# Design review: a minibinder for bacterial beta-hydroxyacyl-ACP dehydratase

The binder covered an exposed strand edge of beta-hydroxyacyl-ACP dehydratase, the start of a neighboring helix, and loops rich in aromatic side chains. The 66-residue design paired its first strand with that edge and laid its first helix over the adjoining surface. All structures, and all judgments of whether a substitution strengthened, weakened or preserved binding, came from computation rather than measurement.

Target sequence: MRYLLVDRVVEWKANESIKGVKNVALSEDFLEHHFPKNPIMPGALLLEALVQLAGWLEAASSKFENWFLLKQVSRGMFYGFTYPGDSVELEVQRKPGDSPANRSFSGICAVAGKRKITAEFEGDVVSLAELENVDDQKRLFQFLTRSGFLK

Starting binder sequence: SKKITIFRFIFEFDPEADGEYLDQWMKWFAEDFMKSLRPHYGDEIILLATVAETGTKLTIIMTRVD

Backbone model:
Amino acid sequence: MRYLLVDRVVEWKANESIKGVKNVALSEDFLEHHFPKNPIMPGALLLEALVQLAGWLEAASSKFENWFLLKQVSRGMFYGFTYPGDSVELEVQRKPGDSPANRSFSGICAVAGKRKITAEFEGDVVSLAELENVDDQKRLFQFLTRSGFLK
Amino acid sequence: SKKITIFRFIFEFDPEADGEYLDQWMKWFAEDFMKSLRPHYGDEIILLATVAETGTKLTIIMTRVD
Repeated sequence: MRYLLVDRVVEWKANESIKGVKNVALSEDFLEHHFPKNPIMPGALLLEALVQLAGWLEAASSKFENWFLLKQVSRGMFYGFTYPGDSVELEVQRKPGDSPANRSFSGICAVAGKRKITAEFEGDVVSLAELENVDDQKRLFQFLTRSGFLK
Repeated sequence: SKKITIFRFIFEFDPEADGEYLDQWMKWFAEDFMKSLRPHYGDEIILLATVAETGTKLTIIMTRVD
């Protein structure tokens, strides 16, 4: 089962950048996977949250024609643990590029202004309709932005 | 015909964050990361995952056969 790891989109600029939030709840099932007596948010899932946020940027920027699939992390840096109760600030910026089929991004996860993860990553642009119901993804994005898409 | 796709992921861990658990942290990260990629690619078969640890660096190379 795929986790949905972006809880809110707080702003986005087409083809440029997107900011979101992941709130780490103690009840989340992935916390039992690491340090059974000392739950932490797995760093790999925080990286996945950045990748999902990049997917949202690509979808919103392409009028929900496209999505992003990760292929490479050229540099991922991990500075410390993230715990239940943390509110993780997610930021993704699109890096310059001319390819219609490829996207590169930089991303940051931070808690209370302290970096937890930075990442440089890239991958493929794919058709959203081949992965998901497009109208469902539009509705979910509207919910994540707290905007009234279905007014 | 068969197509092979190679995925390359390079990570570095700050030793000052938790030096006592760094080795375990890197192992669990590698396991979690490989699990997080499976939903992205549907039913594609991953034939080989190579994990190399050198100091505070982790390199993951995964091969998918389409």

Each variant was made from, and compared with, the working design, meaning the best sequence up to that point.

## The loop, helix and paired strand

A17F enlarged a binder loop residue that rested against the target's Tyr79. The substitution was predicted to be a wash and was not kept. The new ring reached target residues Phe78 through Phe81, but the binder's Asp18 and Trp25 each lost a contact in that stretch, so gains and losses may have cancelled.

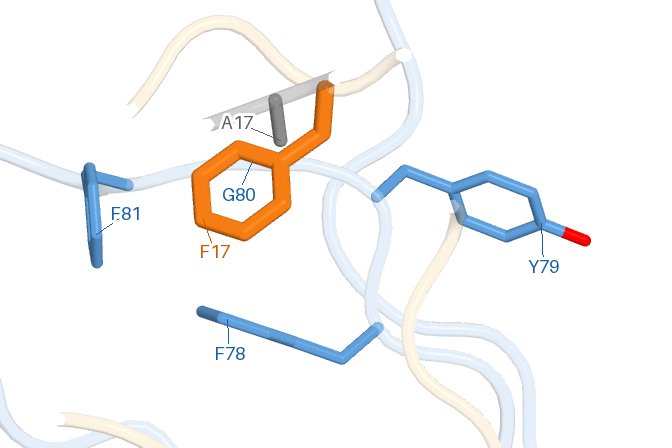
A17F beside target Phe78, Tyr79, Gly80 and Phe81, with the old side chain gray, the new one orange and the target's residues blue. These views use one predicted model apiece and draw its polar contacts as dashes; the text goes by what most predictions agree on, which may be fewer bonds.

W28N replaced a tryptophan in the binder's helix that lay against target His34 and Phe35. For this variant, predicted affinity stayed level, and the working design was unchanged. Asparagine still touched His34 while the binder's Gln24 took up Phe35, which may have made the large ring dispensable.

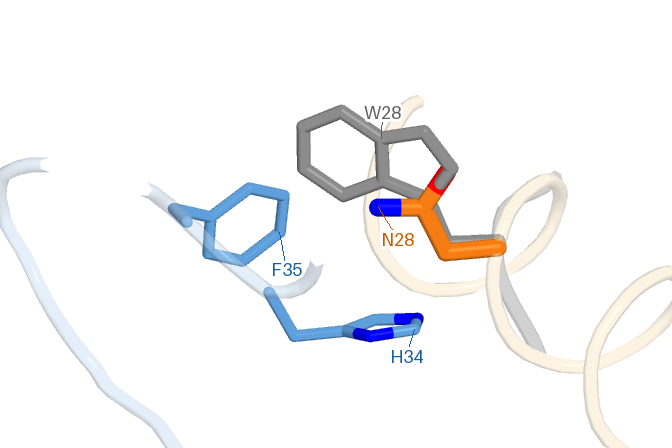
W28N beside target His34 and Phe35.

F9H put a polar ring in the binder's strand, where phenylalanine had lain along target Leu70 through Val73. Computed affinity turned out about the same, and Phe9 stayed. Histidine touched target Gln72 and hydrogen-bonded to the Val73 backbone, while the binder's Arg8 lost its backbone bond to Val73. Contacts around target Leu70 also shifted, apparently in an even trade.

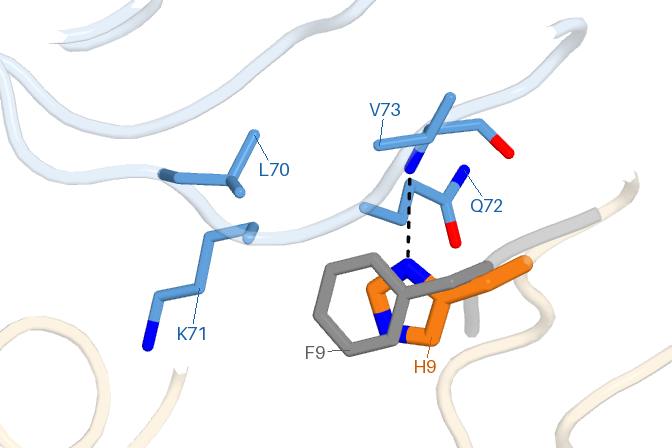
F9H along target Leu70, Lys71, Gln72 and Val73.

## Around the target's aromatic residues

D18F exchanged a charged binder loop residue, which touched only target Phe81, for an aromatic one. The sequence containing it was predicted to bind far more tightly and became the working design. Phe18 covered target Phe78, Gly80 and Phe81, and the binder's Trp25 moved its contacts from target Phe78 and Gly80 to Phe35, Ile40 and Pro42. A ring probably suited this nonpolar patch better than a carboxylate, which is costly to strip of water.

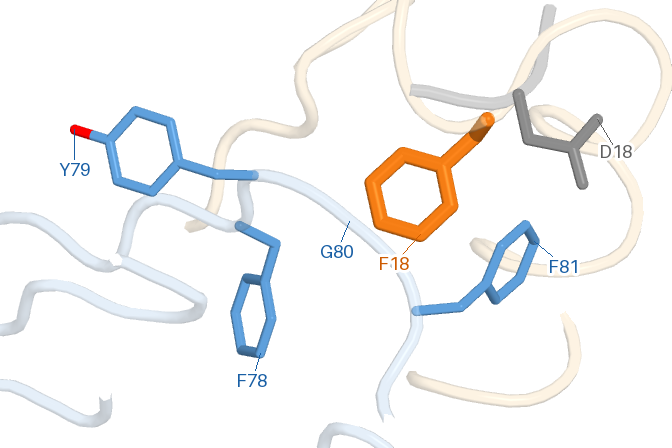
D18F beside target Phe78, Tyr79, Gly80 and Phe81.

F29K placed a charge where the binder's helix pressed on target Gly43, Ala44 and Phe78. When it was applied, modelled binding went down sharply, and it was rejected. The lysine could not be placed reliably, so its contacts were unknown, but burying a charge in a nonpolar hollow was a plausible cause.

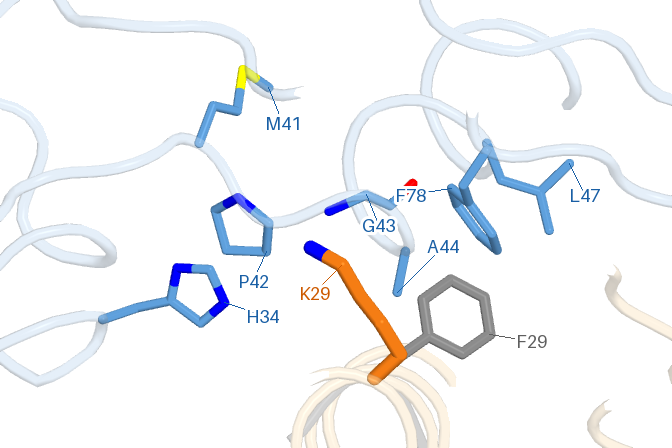
F29K among target residues including Gly43, Ala44, Leu47 and Phe78.

W28N was tried again with Phe18 present, where the binder's Trp28 touched target His34 and Phe35 and also hydrogen-bonded to His34. On this prediction, binding was essentially no different, and Trp28 remained. Asparagine met Phe35, while the binder's Trp25 gained His34 and left target Pro42. Once more, a neighbor seemed to compensate.

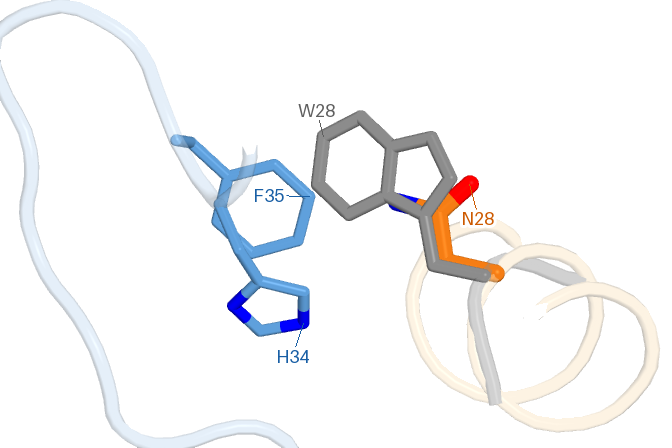
W28N near target His34 and Phe35.

## The strand, the loop and the far end of the helix

F11H+P39L altered a binder strand residue seated against target Leu47, Val73, Gly76 and Phe78, along with a helix proline that had no consistent target contact. The pair was a predicted setback and was dropped. His11 kept Val73 and Phe78 but lost Leu47 and Gly76, while Leu39 reached target Arg2. Poorer nonpolar packing at position 11 was a likely cause, though the substitutions were not separated.

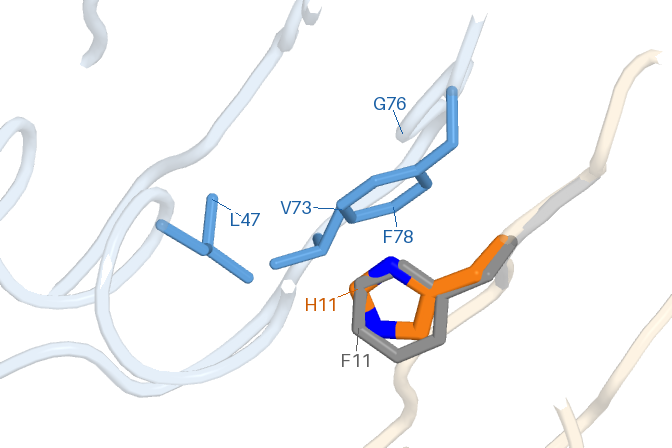
F11H against target Leu47, Val73, Gly76 and Phe78.

A17E+P39Y changed the same proline and the binder's Ala17, which now only grazed target Tyr79, Gly80 and Phe81. For this variant, computed affinity fell, and neither substitution was kept. Glu17 touched Tyr79, Tyr39 lay against target Met1 and Arg2, and the binder's Ser36 gained a hydrogen bond to target Glu48. These added contacts did not explain the decline.

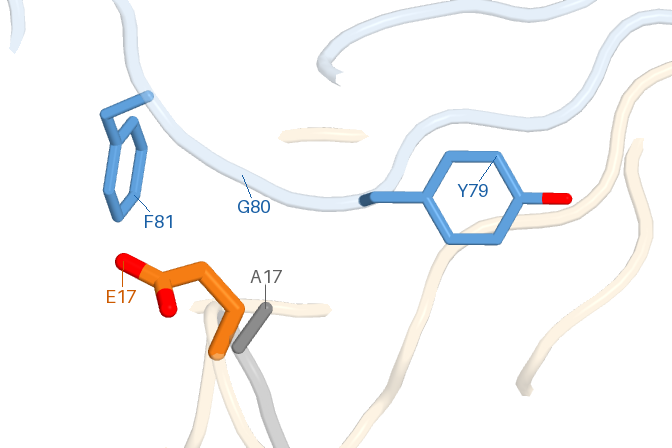
A17E beside target Tyr79, Gly80 and Phe81.

F13V+A17I shrank a binder strand residue touching target Phe78 and enlarged the lightly engaged Ala17. Predicted affinity turned out far lower, and the pair was discarded. Val13 still touched Phe78 and Ile17 met target Tyr79, but the binder's Trp25 left target Ile40 and Pro42 for Phe78. Removing the Phe13 ring may have rearranged the aromatic cluster, although Ile17 could also have contributed.

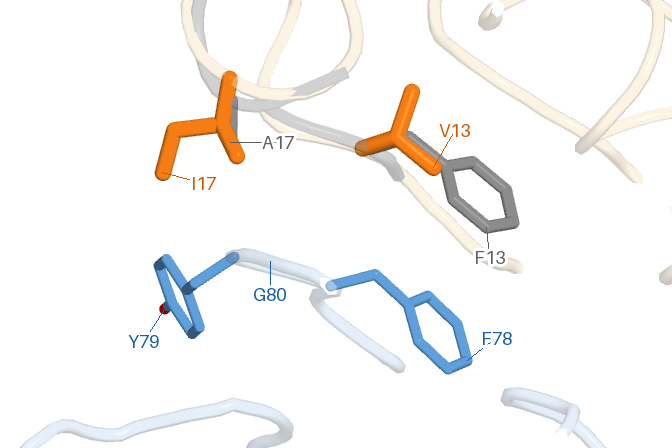
F13V+A17I beside target Phe78, Tyr79 and Gly80.

H40K replaced a binder helix histidine that hydrogen-bonded to target Glu48. The resulting sequence was modelled as binding about as tightly and was not adopted. Lysine formed a salt bridge with the same glutamate, probably exchanging one polar interaction for another of similar worth.

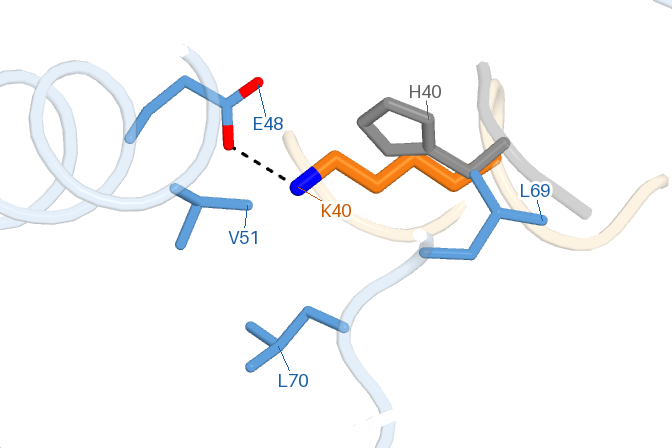
H40K near target Glu48, Val51, Leu69 and Leu70.

## The nonpolar center and its margins

F29L put a smaller hydrophobic side chain at the binder position facing target Gly43, Ala44 and Phe78. With it applied, predicted binding went down, so Phe29 stayed. Leucine touched the same residues, although the binder's Glu12 lost contact with target Met77. Together with F29K, this suggested that the site favored a broad, flat ring as well as nonpolar character.

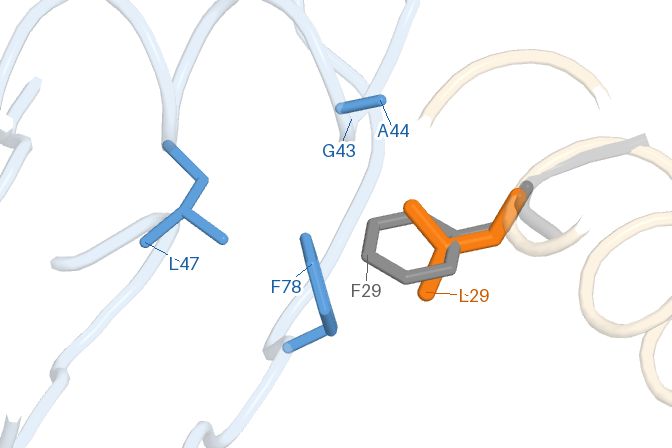
F29L against target Gly43, Ala44, Leu47 and Phe78.

D14E+P39V lengthened a binder loop residue whose backbone bonded to that of target Phe78, and replaced the unengaged Pro39. On this prediction, the pair made no appreciable difference, and it was left out. Glu14 preserved the bond and touched target Tyr79, while Val39 met target Arg2. A backbone interaction could presumably tolerate such a conservative side-chain change.

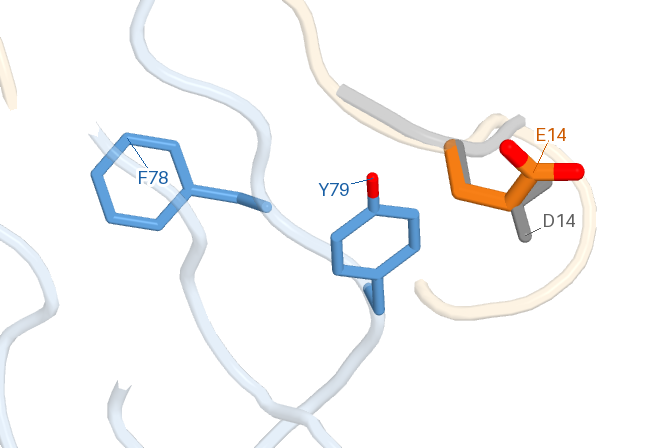
D14E beside target Phe78 and Tyr79.

F11R introduced a long, charged side chain where the binder's Phe11 met target Leu47, Val73, Gly76 and Phe78. It was predicted to be a major setback and was rejected. No dependable placement emerged for the arginine. Most likely, these nonpolar surroundings offered nothing to offset the burial of its charge.

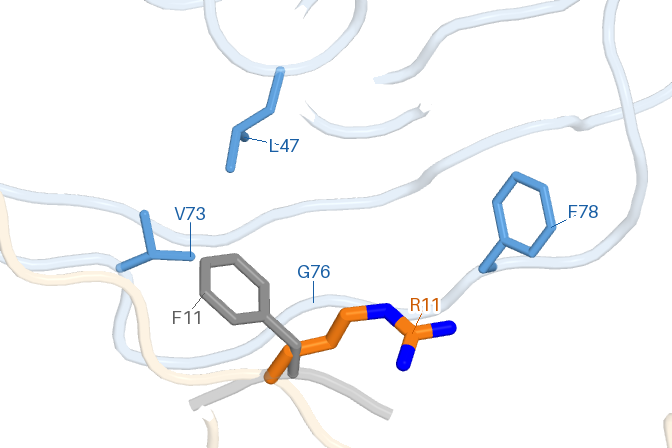
F11R at target Leu47, Val73, Gly76 and Phe78.

F33Y added a hydroxyl to a binder helix ring lying against target Leu47 and Leu70. For this variant, modelled affinity fell, and Phe33 was retained. Tyrosine kept Leu47 but traded Leu70 for target Ala44. The hydroxyl, which had no hydrogen-bond partner on the target, may have pushed the ring out of its preferred seat.

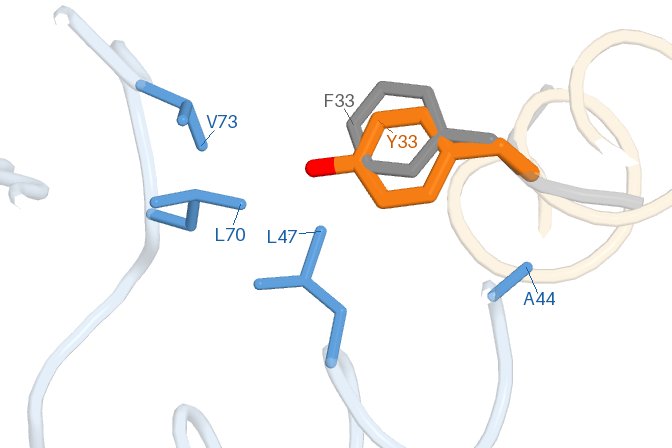
F33Y among target Ala44, Leu47, Leu70 and Val73.

F11M substituted a flexible, nonpolar chain for the binder ring that touched target Leu47, Val73, Gly76 and Phe78. Computed affinity turned out far lower, and Phe11 again stayed. Methionine reached only target Gly76 and Met77, the binder's Phe9 lost much of its packing, and its Arg8 gained a backbone bond to target Lys71. The phenyl ring therefore seemed to position the strand as well as fill space.

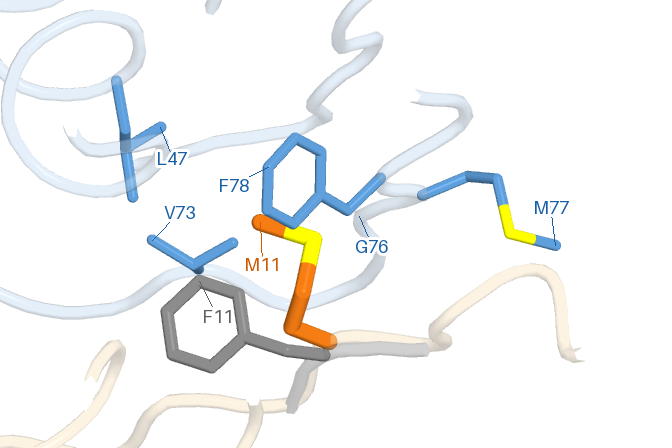
F11M beside target Leu47, Val73, Gly76, Met77 and Phe78.

## The helix face and the start of the strand

W25Y changed a binder helix residue that rested on target Phe35, Ile40, Pro42 and Phe81. The sequence containing it was predicted to bind more tightly and became the working design. Tyr25 kept Ile40 and Phe81 and hydrogen-bonded to the backbone of target Gly43. The binder's Phe18 and Tyr21 also gained contacts with target Tyr79 and Phe81, respectively. Unlike Tyr33, this tyrosine found a polar partner, which probably outweighed the lost packing.

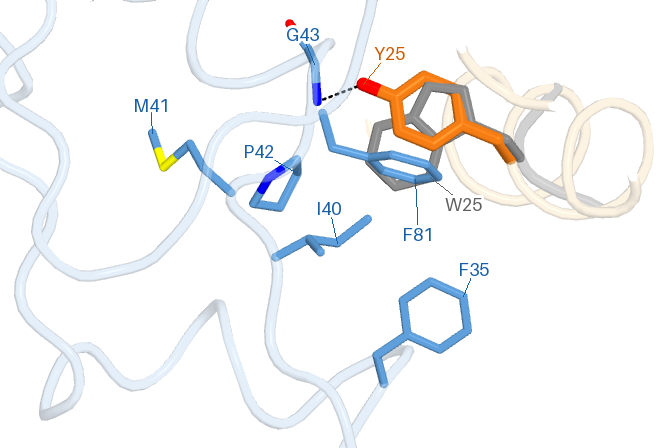
W25Y among target residues including Phe35, Ile40, Pro42, Gly43 and Phe81.

F7S+P39E removed a binder strand ring that leaned on target Lys71 and made the unengaged Pro39 acidic. When both were applied, predicted binding went up, and both were carried forward. Ser7 hydrogen-bonded to the Lys71 backbone, while Glu39 only brushed target Met1 and Arg2. The new bond, attraction to Arg2 or removal of a proline from the helix could each have helped, and neither substitution was tested alone.

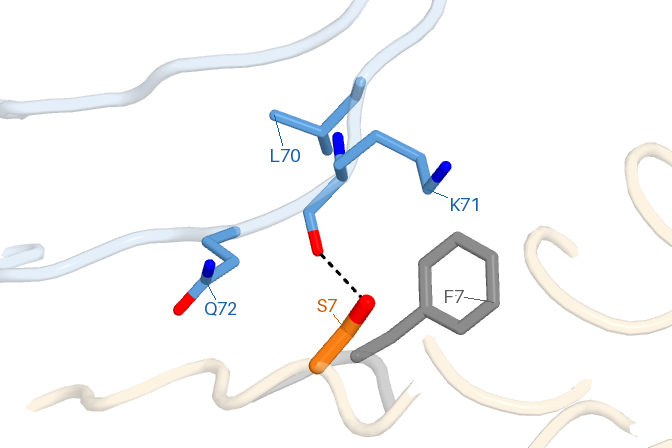
F7S along target Leu70, Lys71 and Gln72.

W28N+S36I+H40K changed three binder helix positions. At this stage Trp28 lay against target His34 and Phe35, Ser36 scarcely reached target Glu48, and His40 touched target Leu69. On this prediction, the combination made binding stronger, and it was kept. Asn28 retained His34, Ile36 settled against target Ala44 and Glu48, and Lys40 formed a salt bridge with Glu48 while still touching Leu69. W28N and H40K had each been neutral alone, which pointed toward the added packing of Ile36. Those comparisons used earlier working designs, however, so a joint effect remained possible.

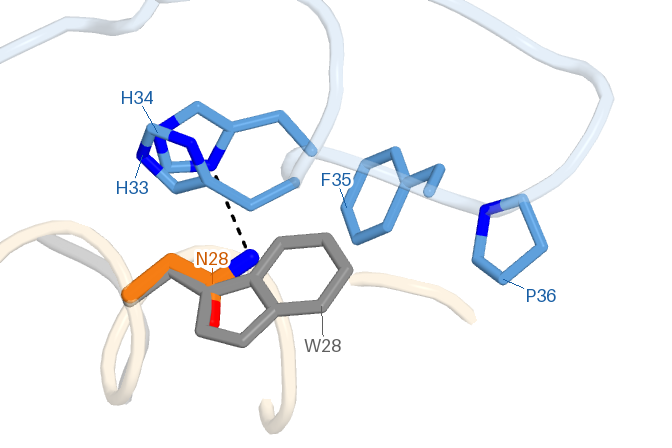
W28N beside target His33, His34, Phe35 and Pro36.

## The interface as a whole

The best design overall was D18F+W25Y+F7S+P39E+W28N+S36I+H40K. It was predicted to bind far better than the starting sequence, and its interface was modelled with confidence.

Final binder sequence: SKKITISRFIFEFDPEAFGEYLDQYMKNFAEDFMKILREKYGDEIILLATVAETGTKLTIIMTRVD

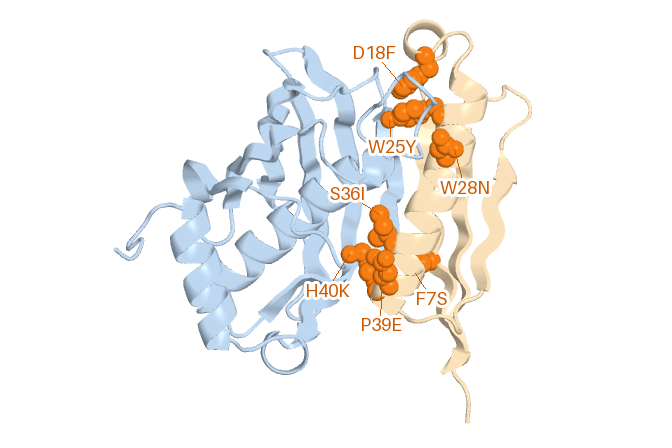
The whole final complex, with the target pale blue, the binder pale orange and the side chains that differ from the start shown as orange spheres.

The predictions favored a binder strand paired through its backbone with target Val73, Gly76 and Phe78, supported by phenylalanines at binder positions 11, 29 and 33. Those rings covered the nonpolar center around target Ala44, Leu47 and Phe78. Another phenylalanine at binder position 18, over target Phe78 through Phe81, gave the largest predicted gain. The binder's Phe13 also appeared worth keeping, although it was changed only as part of a pair.

Around that center, the predictions favored tyrosine at binder position 25, bonded to the target backbone. Binder Ser7 with Glu39, and Ile36 with Asn28 and Lys40, were favored as groups. Binder positions 9, 28 and 40 each tolerated a different side chain with little predicted effect.

The predictions argued against burying a positive charge at binder position 11 or 29, replacing either ring with a nonaromatic hydrophobe, and adding a hydroxyl at position 33. Extra bulk at binder positions 17 and 39 added contacts, but appeared in no variant with better predicted binding.